# Nanobody design against the bacterial ribonuclease VapC

Target, ribonuclease VapC: MSVLLDTHVWVWWLTARSPLPARERDALDALAGRRDLCLSAISLWEAQMLHSKARLEIPLALADWLEQAADERMLTVLPLDTAVVLALESLPRSFHGDPADRLIVATARSRRMPLATHDAAIRRSRAVPLWKA

Starting nanobody, numbered sequentially rather than by an antibody scheme: QVQLQESGGGLVQPGGSLRLSCAASGFTFSSQFYSWVRQAPGEGREWVSSIIEGTGNTYYADSVKGRFTIARDNVKNTLYLLMDSLKSDDTAVYYCARLRPTSEGTFSFYWGQGTQVTVSS

Co-folded model of the target and the binder:
């Protein structure tokens, strides 16, 4: 079963000493090895925003980092398409996440994927099944 | 508390070889994004090579493709950069770097003291 990463979990998976527990990190490695790991194209945009605001400070060009961090040999980038946009209509009205969170959750809903996230608001929303390692 | 220690640099002739090592203390290398970067005198830092440990995927700057190899030894908890066919343009301080979260949702590369590589005819 494929799993969608939110942006934090994606970057944490690639960072040393992240808040991501070892059990989750090992499970994500296994998913990547099977090509069962997915990322929303919105997460690529969020990485660009972090970079432009000096919140992702890297010693290589952003284009190179994105090609490596979202390499198709380990994960599948899912587009913002009509199904994702229409899935926004089904989000609970109580879910007031920022636009990126809403689009990531909508991506998971449109593809019937569990979402890997540590975001408390997303987890409380019950808007999408949560991945459990 | 967590430190990266680069070693293995030195003086070599063009065409020579070196193996750089990066040892980590306070953590075990894992499925993280690791890089070698270098800085020549009077220049900014230049990315050289990366590895995503958990998947084994490796990446190289065009300037070093076919000459350098990044590798990981899980038993020794050490990251390597094997450098062959060295040229004078490769003269620089080489740093082992890794991505880490910093305070307030920021991510930054962290690196050690570096090891000097000098390629001279």
């Amino acid at each position: 079963m494929s799993v969608l990463l939110d942006t934090h979990v994606w970057v944490w998976w690639l960072t040393a000493r992240s808040p991501l527990p070892a059990r989750e990190r090992d499970a994500l490695d296994a998913l990547a090895g099977r090509r069962d790991l997915c990322l929303s194209a919105i997460s690529l945009w969020e990485a660009q925003m972090l970079h432009s605001k000096a919140r992702l400070e890297i010693p290589l060009a952003l284009a190179d980092w994105l090609e490596q961090a979202a390499d198709e040999r380990m994960l599948t980038v899912l587009p913002l398409d009509t199904a994702v946009v229409l899935a926004l209509e089904s989000l609970p009205r109580s879910f007031h996440g920022d636009p990126a969170d809403r689009l990531i959750v909508a991506t998971a809903r449109s593809r019937r994927m569990p979402l890997a996230t540590h975001d408390a608001a997303i987890r409380r929303s019950r808007a999408v099944p949560l991945w459990k390692a | 508390q967590v430190q990266l220690q680069e070693s293995g640099g030195g003086l070599v002739q063009p065409g020579g070889s070196l193996r750089l090592s990066c040892a980590a203390s306070g953590f075990t290398f894992s499925s993280q994004f690791y890089s070698w970067v270098r800085q020549a005198p009077g220049e900014g830092r230049e990315w050289v090579s990366s590895i995503i440990e958990g998947t084994g995927n490796t990446y190289y700057a065009d300037s070093v493709k076919g000459r350098f190899t990044i590798a990981r030894d899980n038993v020794k908890n050490t990251l390597y950069l094997l450098m062959d066919s060295l040229k004078s343009d490769d003269t620089a301080v080489y740093y082992c770097a890794r991505l880490r979260p910093t305070s307030e949702g920021t991510f930054s590369f962290y690196w050690g003291q570096g090891t000097q590589v000098t390629v001279s005819s």

Nothing here is measured: all structures and effects on binding are computed predictions.

## Round 1

The nanobody receives three replacements: glutamine 32 to leucine in CDR1, and arginine 98 to tryptophan and proline 101 to glycine in CDR3. Gln32 and Arg98 rest against target Ala16, and Pro101 against target Thr15, Arg17 and Ser18.

Predicted affinity is about unchanged, so the starting design remains the template. Leu32 reaches target Trp13 and Leu14, but Trp98 finds no stable partner and Gly101 only grazes the target. Gains and losses may cancel.

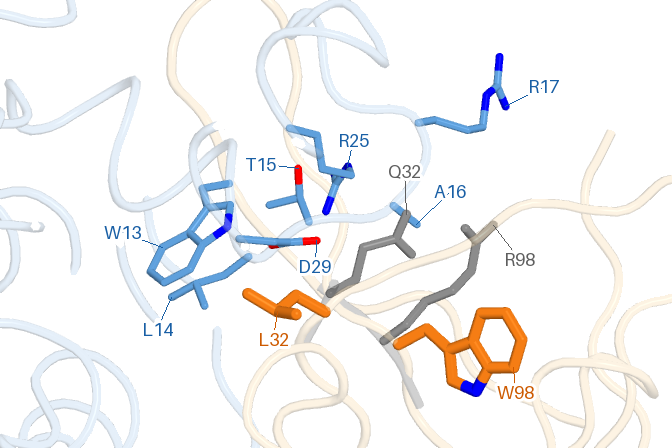
Glutamine 32 to leucine and arginine 98 to tryptophan, with old side chains gray, new ones orange and target residues, including Trp13, Leu14 and Ala16, blue. Dashes in these pictures mark polar contacts in a single prediction; the description keeps to bonds found in a majority of the models.

## Round 2

The replacements are glutamine 32 to arginine, glycine 54 to valine in CDR2 and glycine 105 to aspartate in CDR3. Gln32 contacts target Ala16, Gly54 skims target Asp29, and Gly105 skims target Leu50 and Arg55.

The calculation favors this design, which becomes the template. Arg32 lies along target Trp13 and Leu14 and forms a salt bridge with Asp29. Val54 meets target Trp13 and Asp29, and Asp105 hydrogen-bonds to target His8. Arginine plausibly suits a nonpolar patch bordered by an acid, though any of the three could contribute.

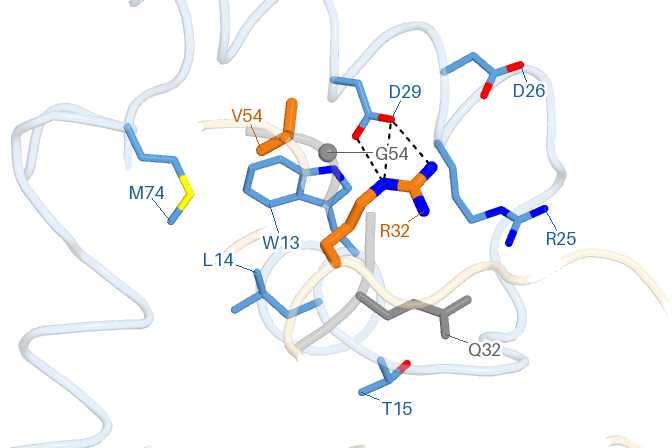
Glutamine 32 to arginine and glycine 54 to valine, with target Trp13, Leu14, Arg25 and Asp29.

## Round 3

CDR2 takes serine 50 to asparagine, asparagine 57 to tyrosine and tyrosine 59 to threonine, while CDR3 takes serine 108 to tyrosine. Ser50 hydrogen-bonds to target Gln68, Asn57 contacts target Arg73, and Ser108 contacts target Glu57. Tyr59 lies on target Gln68 and hydrogen-bonds to Asp71.

The set is strongly disfavored and is dropped. Asn50 and Thr59 both hydrogen-bond to target Gln68, and Tyr57 to target Arg73. These bonds may not compensate for threonine's failure to reach target Asp71.

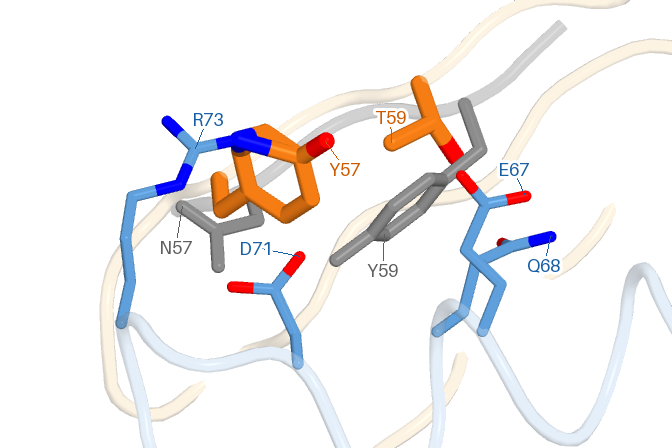
Asparagine 57 to tyrosine and tyrosine 59 to threonine, with target Gln68, Asp71 and Arg73.

## Round 4

This round combines phenylalanine 27 to glycine in CDR1, asparagine 57 to proline, serine 108 to proline and phenylalanine 109 to leucine in CDR3. The first three touch target Arg17, Arg73 and Glu57, respectively. Phe109 covers target Ile58 and Pro59 and pairs its backbone with that of Glu57.

Affinity is expected to fall, and the template stands. Gly27 loses contact, both prolines make only glancing contact, and Leu109 misses target Ile58. The backbone bond from binder Leu99 to target Ala16 also disappears. Reduced packing and proline's backbone constraints could both be responsible.

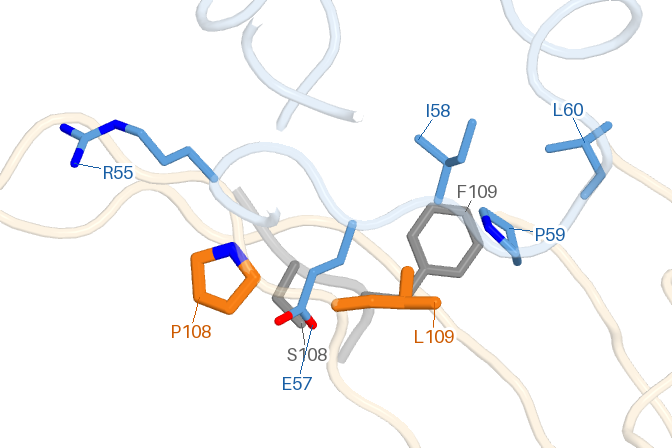
Phenylalanine 109 to leucine and serine 108 to proline, with target Glu57, Ile58 and Pro59.

## Round 5

The replacements are arginine 32 to glutamate, tyrosine 59 to phenylalanine, aspartate 105 to glutamate and phenylalanine 109 to isoleucine. In that order, the old residues bond to target Asp29, Asp71, His8 and the Glu57 backbone.

The calculation disfavors the combination, so it is not kept. Glu105 gains a salt bridge to target Arg55, but Glu32 touches only target Ala16, perhaps repelled by Asp29. Phe59 lacks the hydroxyl that bonded to target Asp71, and Ile109 loses the backbone pairing. The lost polar interactions probably outweigh the new one.

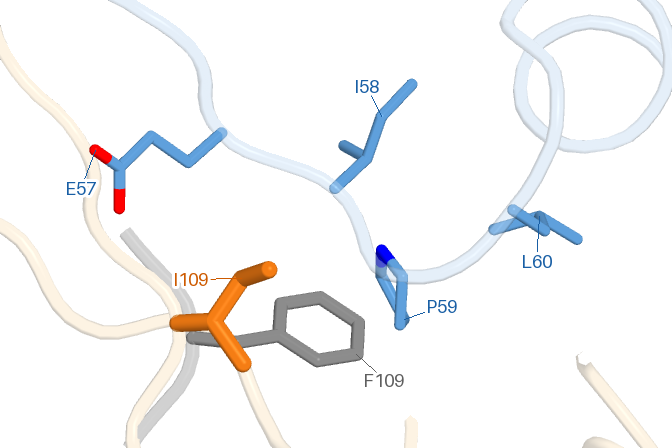
Phenylalanine 109 to isoleucine, with target Glu57, Ile58, Pro59 and Leu60.

## Round 6

The single replacement is phenylalanine 33 to arginine in CDR1. The ring sits against target Trp65 and Gln68.

A large reduction in affinity is expected, and the template is retained. Arg33 hydrogen-bonds to target Gln68 but leaves Trp65. A flexible, charged side chain appears to be a poor substitute for aromatic packing here.

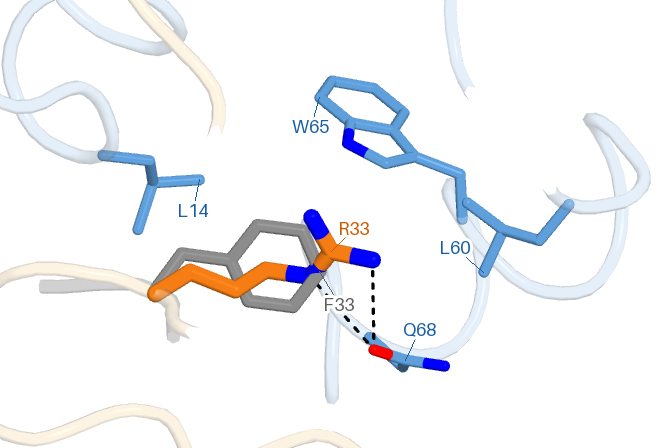
Phenylalanine 33 to arginine, with target Leu14, Leu60, Trp65 and Gln68.

## Round 7

CDR1 takes serine 30 to aspartate and arginine 32 to lysine, and CDR3 takes arginine 100 to glycine and aspartate 105 to serine. Ser30 and Arg100 brush the target around Thr15. Arg32 pairs with target Asp29, and Asp105 with target His8.

The calculation has no clear preference, so the template stays. Lys32 preserves the salt bridge and nonpolar contacts, suggesting that either long, positive side chain serves. Asp30 hydrogen-bonds to the backbone of target Arg17. Ser105 gives up the bond to target His8, which seems dispensable or compensated.

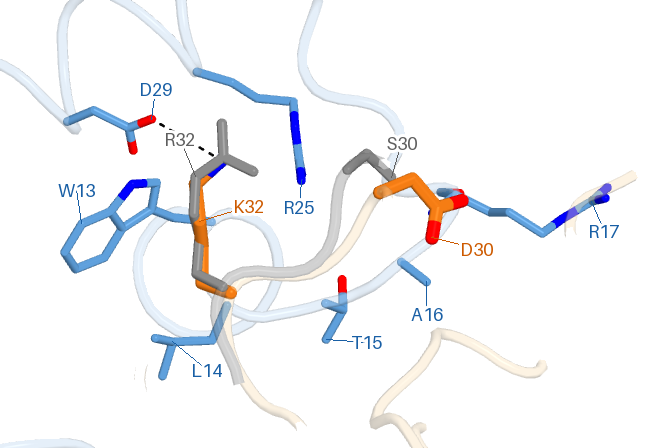
Arginine 32 to lysine and serine 30 to aspartate, with target Trp13, Leu14, Arg17 and Asp29.

## Round 8

Serine 30 to glycine accompanies asparagine 57 to aspartate, tyrosine 59 to glutamine and serine 108 to aspartate. Ser30 lightly touches target Thr15 and Arg25. Asn57 meets target Arg73, Tyr59 target Gln68 and Asp71, and Ser108 target Glu57.

This design is heavily disfavored and set aside. Asp57 forms a salt bridge with target Arg73 but also sits near Asp71, while Asp108 approaches target Glu57. Gln59 bonds to target Glu67 instead of Asp71. Repulsion between acids and loss of the tyrosine are both plausible causes.

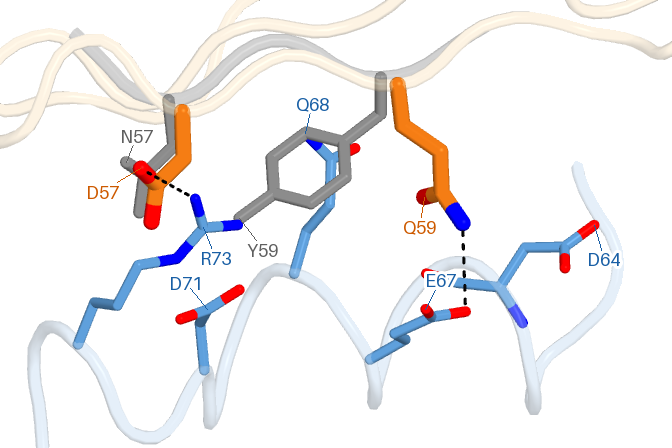
Tyrosine 59 to glutamine and asparagine 57 to aspartate, with target Glu67, Gln68, Asp71 and Arg73.

## Round 9

The replacements are phenylalanine 27 to threonine, serine 31 to tyrosine, phenylalanine 33 to isoleucine and phenylalanine 107 to glutamate. In CDR1, Phe27 touches target Arg17, Ser31 target Ala16, and Phe33 target Trp65 and Gln68. In CDR3, Phe107 nestles among target Val11, Trp12, Thr15 and Leu56, with backbone bonds to Arg55 and Glu57.

Predicted affinity drops sharply, and nothing carries forward. The pose shifts: Glu107 pairs with target Arg17, Tyr31 reaches target Pro59 and Trp65, and Ile33 retains only faint contact. Offering a charge to a largely nonpolar site, while also removing the Phe33 ring, probably unseats the binder.

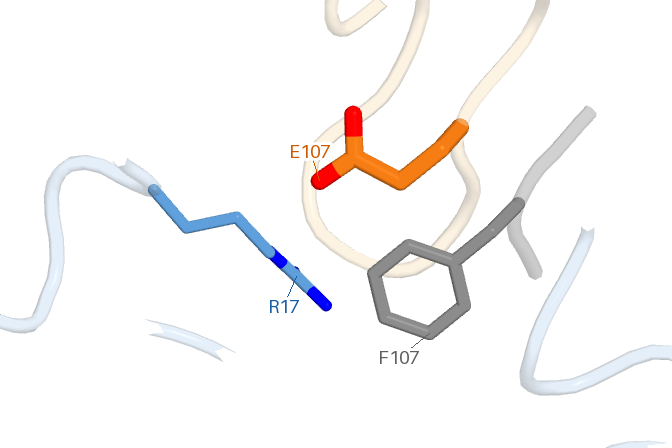
Phenylalanine 107 to glutamate, with target Arg17 and the old binder superimposed on the new pose.

## Round 10

CDR2 receives threonine 55 to phenylalanine. The threonine leans on target Met74.

Affinity is expected to stay about level, and the template keeps Thr55. Phe55 adds target Trp13 and Ala32 to the Met74 contact. The contacts do not explain why this extra packing brings no advantage.

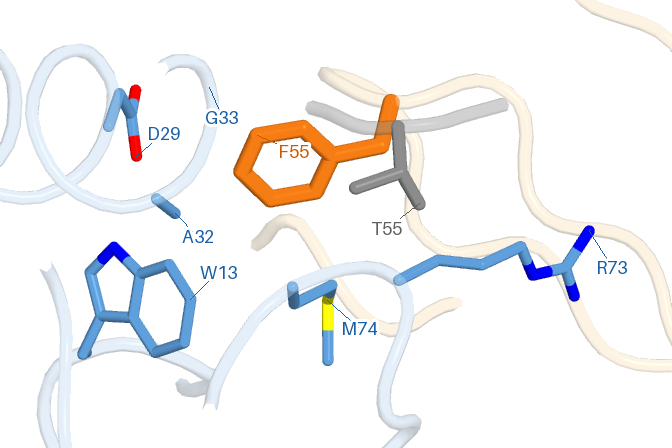
Threonine 55 to phenylalanine, with target Trp13, Ala32 and Met74.

## Round 11

CDR2 takes asparagine 57 to glutamate and tyrosine 59 to leucine, and CDR3 takes leucine 99 to glutamine and threonine 106 to tryptophan. Asn57 and Tyr59 together cover target Gln68, Asp71 and Arg73. Leu99 lies against target Thr15, Leu56 and Trp65, and Thr106 against target Arg55.

The calculation strongly disfavors the set, leaving the template in place. The binder cannot be placed reliably, so its new contacts are unknown. A polar residue at position 99 and removal of Tyr59 are possible causes.

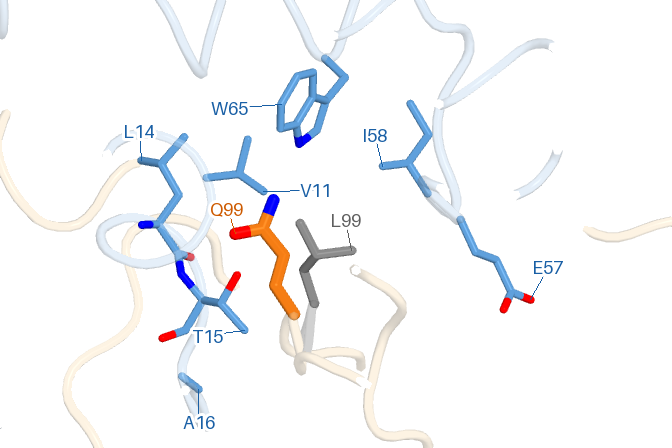
Leucine 99 to glutamine, with target Val11, Leu14, Thr15 and Trp65.

## Round 12

The single replacement is leucine 99 to phenylalanine. Leu99 contacts target Thr15, Leu56 and Trp65 and shares a backbone hydrogen bond with Ala16.

This is expected to enhance affinity, and the design becomes the template. Phe99 keeps those interactions and extends to target Val11 and Leu14, while binder Phe33 gains target Ala69. The larger ring probably fills this hydrophobic site more completely.

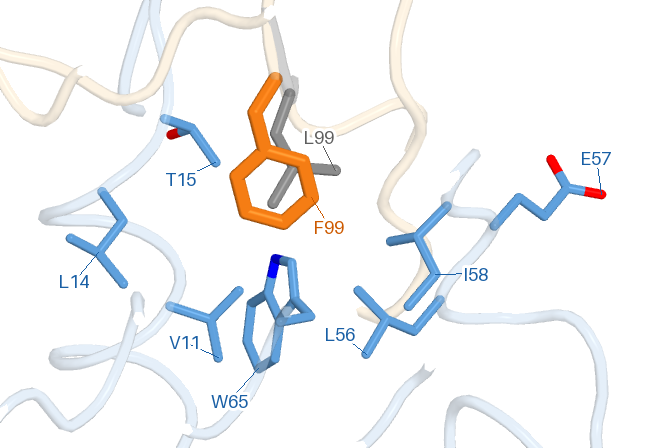
Leucine 99 to phenylalanine, with target Val11, Leu14, Leu56 and Trp65.

## Round 13

Tyrosine 59 to alanine is tried alone. Tyr59 lies across target Gln68 and Asp71, hydrogen-bonding to the latter.

The replacement is disfavored by the calculation, so Tyr59 stays. Ala59 still touches target Gln68 but cannot reach Asp71, and binder Ser50 loses its bond to target Gln68. This isolates a contribution from the tyrosine, likely through both ring and hydroxyl.

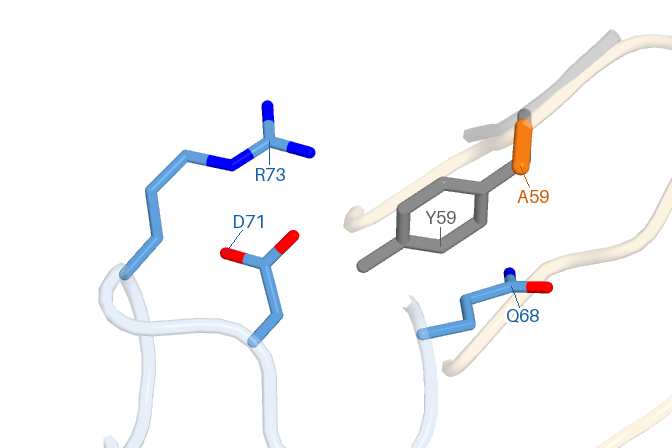
Tyrosine 59 to alanine, with target Gln68, Asp71 and Arg73.

## Round 14

The replacements span the three CDRs: phenylalanine 29 to tyrosine, glutamate 53 to threonine, proline 101 to alanine and glutamate 104 to proline. Phe29 and Glu53 have no consistent target partner. Pro101 rests on target Thr15, and Glu104 grazes target His8 and Trp12.

The combination is favored by the calculation and becomes the template. Tyr29 meets target Arg25, while Thr53 remains out of contact. Ala101 pairs its backbone with target Ala16 and touches Ser18. Pro104 contacts target Pro19 and hydrogen-bonds through its backbone to target Trp12. Alanine has the backbone NH that proline lacks, which may help, but no replacement is isolated here.

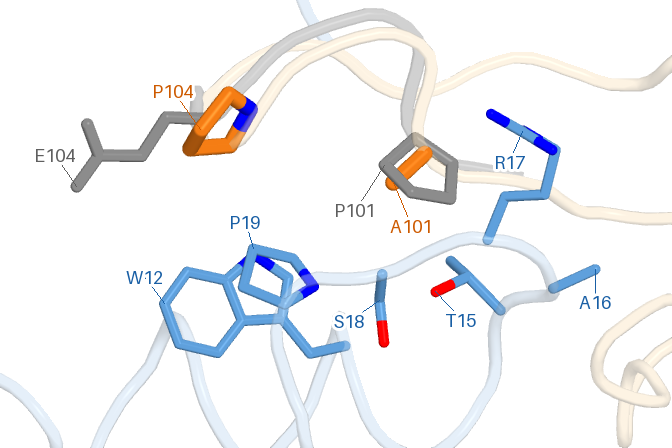
Proline 101 to alanine and glutamate 104 to proline, with target Trp12, Ala16, Ser18 and Pro19.

## Round 15

Phenylalanine 33 to arginine is tried on the current template, where the ring contacts target Trp65, Gln68 and Ala69.

It is expected to reduce affinity greatly and is discarded. Arg33 engages only target Gln68, and binder Ser31 and Arg32 lose their bonds to the backbone of target Leu14. The ring may help seat the neighboring part of CDR1.

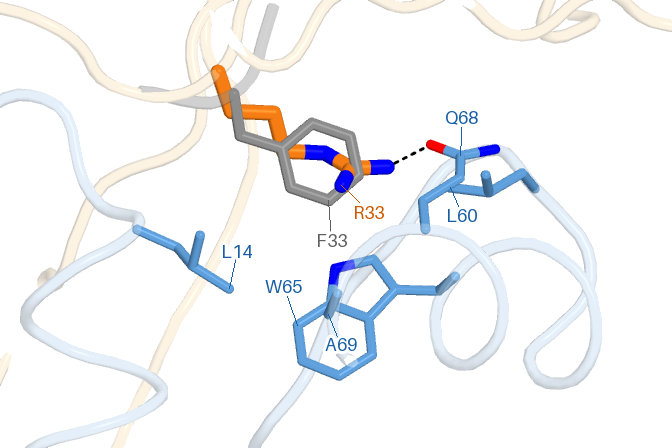
Phenylalanine 33 to arginine, with target Leu14, Trp65, Gln68 and Ala69.

## Round 16

This round combines asparagine 57 to leucine, arginine 100 to glycine and proline 104 to glutamate. Asn57 touches target Arg73, Arg100 target Ala16, and Pro104 target Trp12 and Pro19.

The predicted effect is neutral, and the template holds. Leu57 adds contact with target Asp71, while Gly100 only skims the surface. Glu104 keeps the backbone bond to target Trp12 but loses Pro19. This suggests that Pro104 is not essential to the gain in round 14.

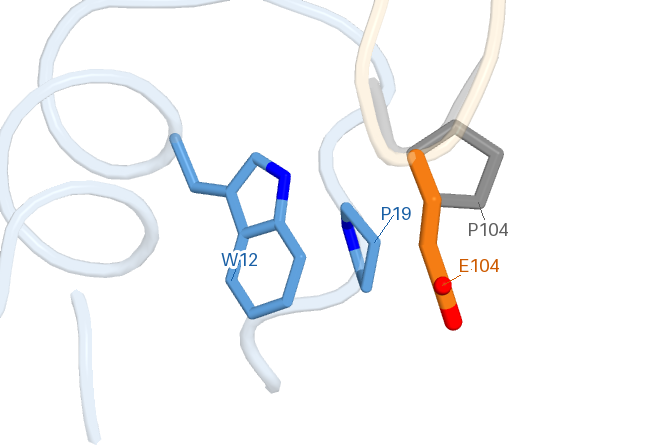
Proline 104 to glutamate, with target Trp12 and Pro19.

## The resulting design

The best design is the round 14 template: QVQLQESGGGLVQPGGSLRLSCAASGFTYSSRFYSWVRQAPGEGREWVSSIITVTGNTYYADSVKGRFTIARDNVKNTLYLLMDSLKSDDTAVYYCARFRATSPDTFSFYWGQGTQVTVSS

It carries Arg32, Val54 and Asp105 from round 2, Phe99 from round 12, and Tyr29, Thr53, Ala101 and Pro104 from round 14. The calculation strongly favors it over the starting nanobody and models its interface with confidence.

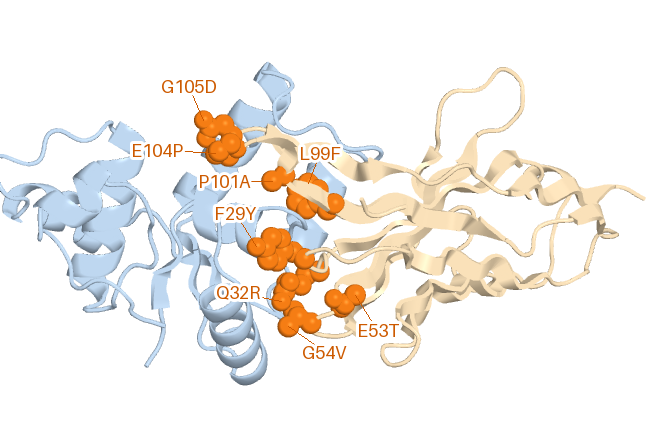
The whole complex, with the target pale blue, the binder pale orange and side chains that differ from the start as orange spheres.

## What VapC wants from a binder

The predictions favor an aromatic core. Binder Phe99 fills the site formed by target Val11, Leu14, Thr15, Leu56 and Trp65, and Phe33 covers target Trp65, Gln68 and Ala69. Tyr59 supplies a ring for target Gln68 and a hydroxyl for Asp71. Single replacements support all three. Phe107, against target Val11 and Trp12, and Phe109, against target Ile58 and Pro59, also appear worth keeping, although that evidence comes from combined replacements.

Around this core, the favored designs place a long, positive side chain at binder position 32, beside target Trp13, Leu14 and Asp29. They also maintain backbone hydrogen bonds from CDR3 to target Ala16, Arg55 and Glu57. Binder positions 55, 100, 104 and 105 seem more permissive.

The predictions argue against trading core rings for charged or smaller side chains, and against placing acids near target Asp29, Glu57 or Asp71. In these models, a new hydrogen bond or salt bridge does not make up for a lost core ring.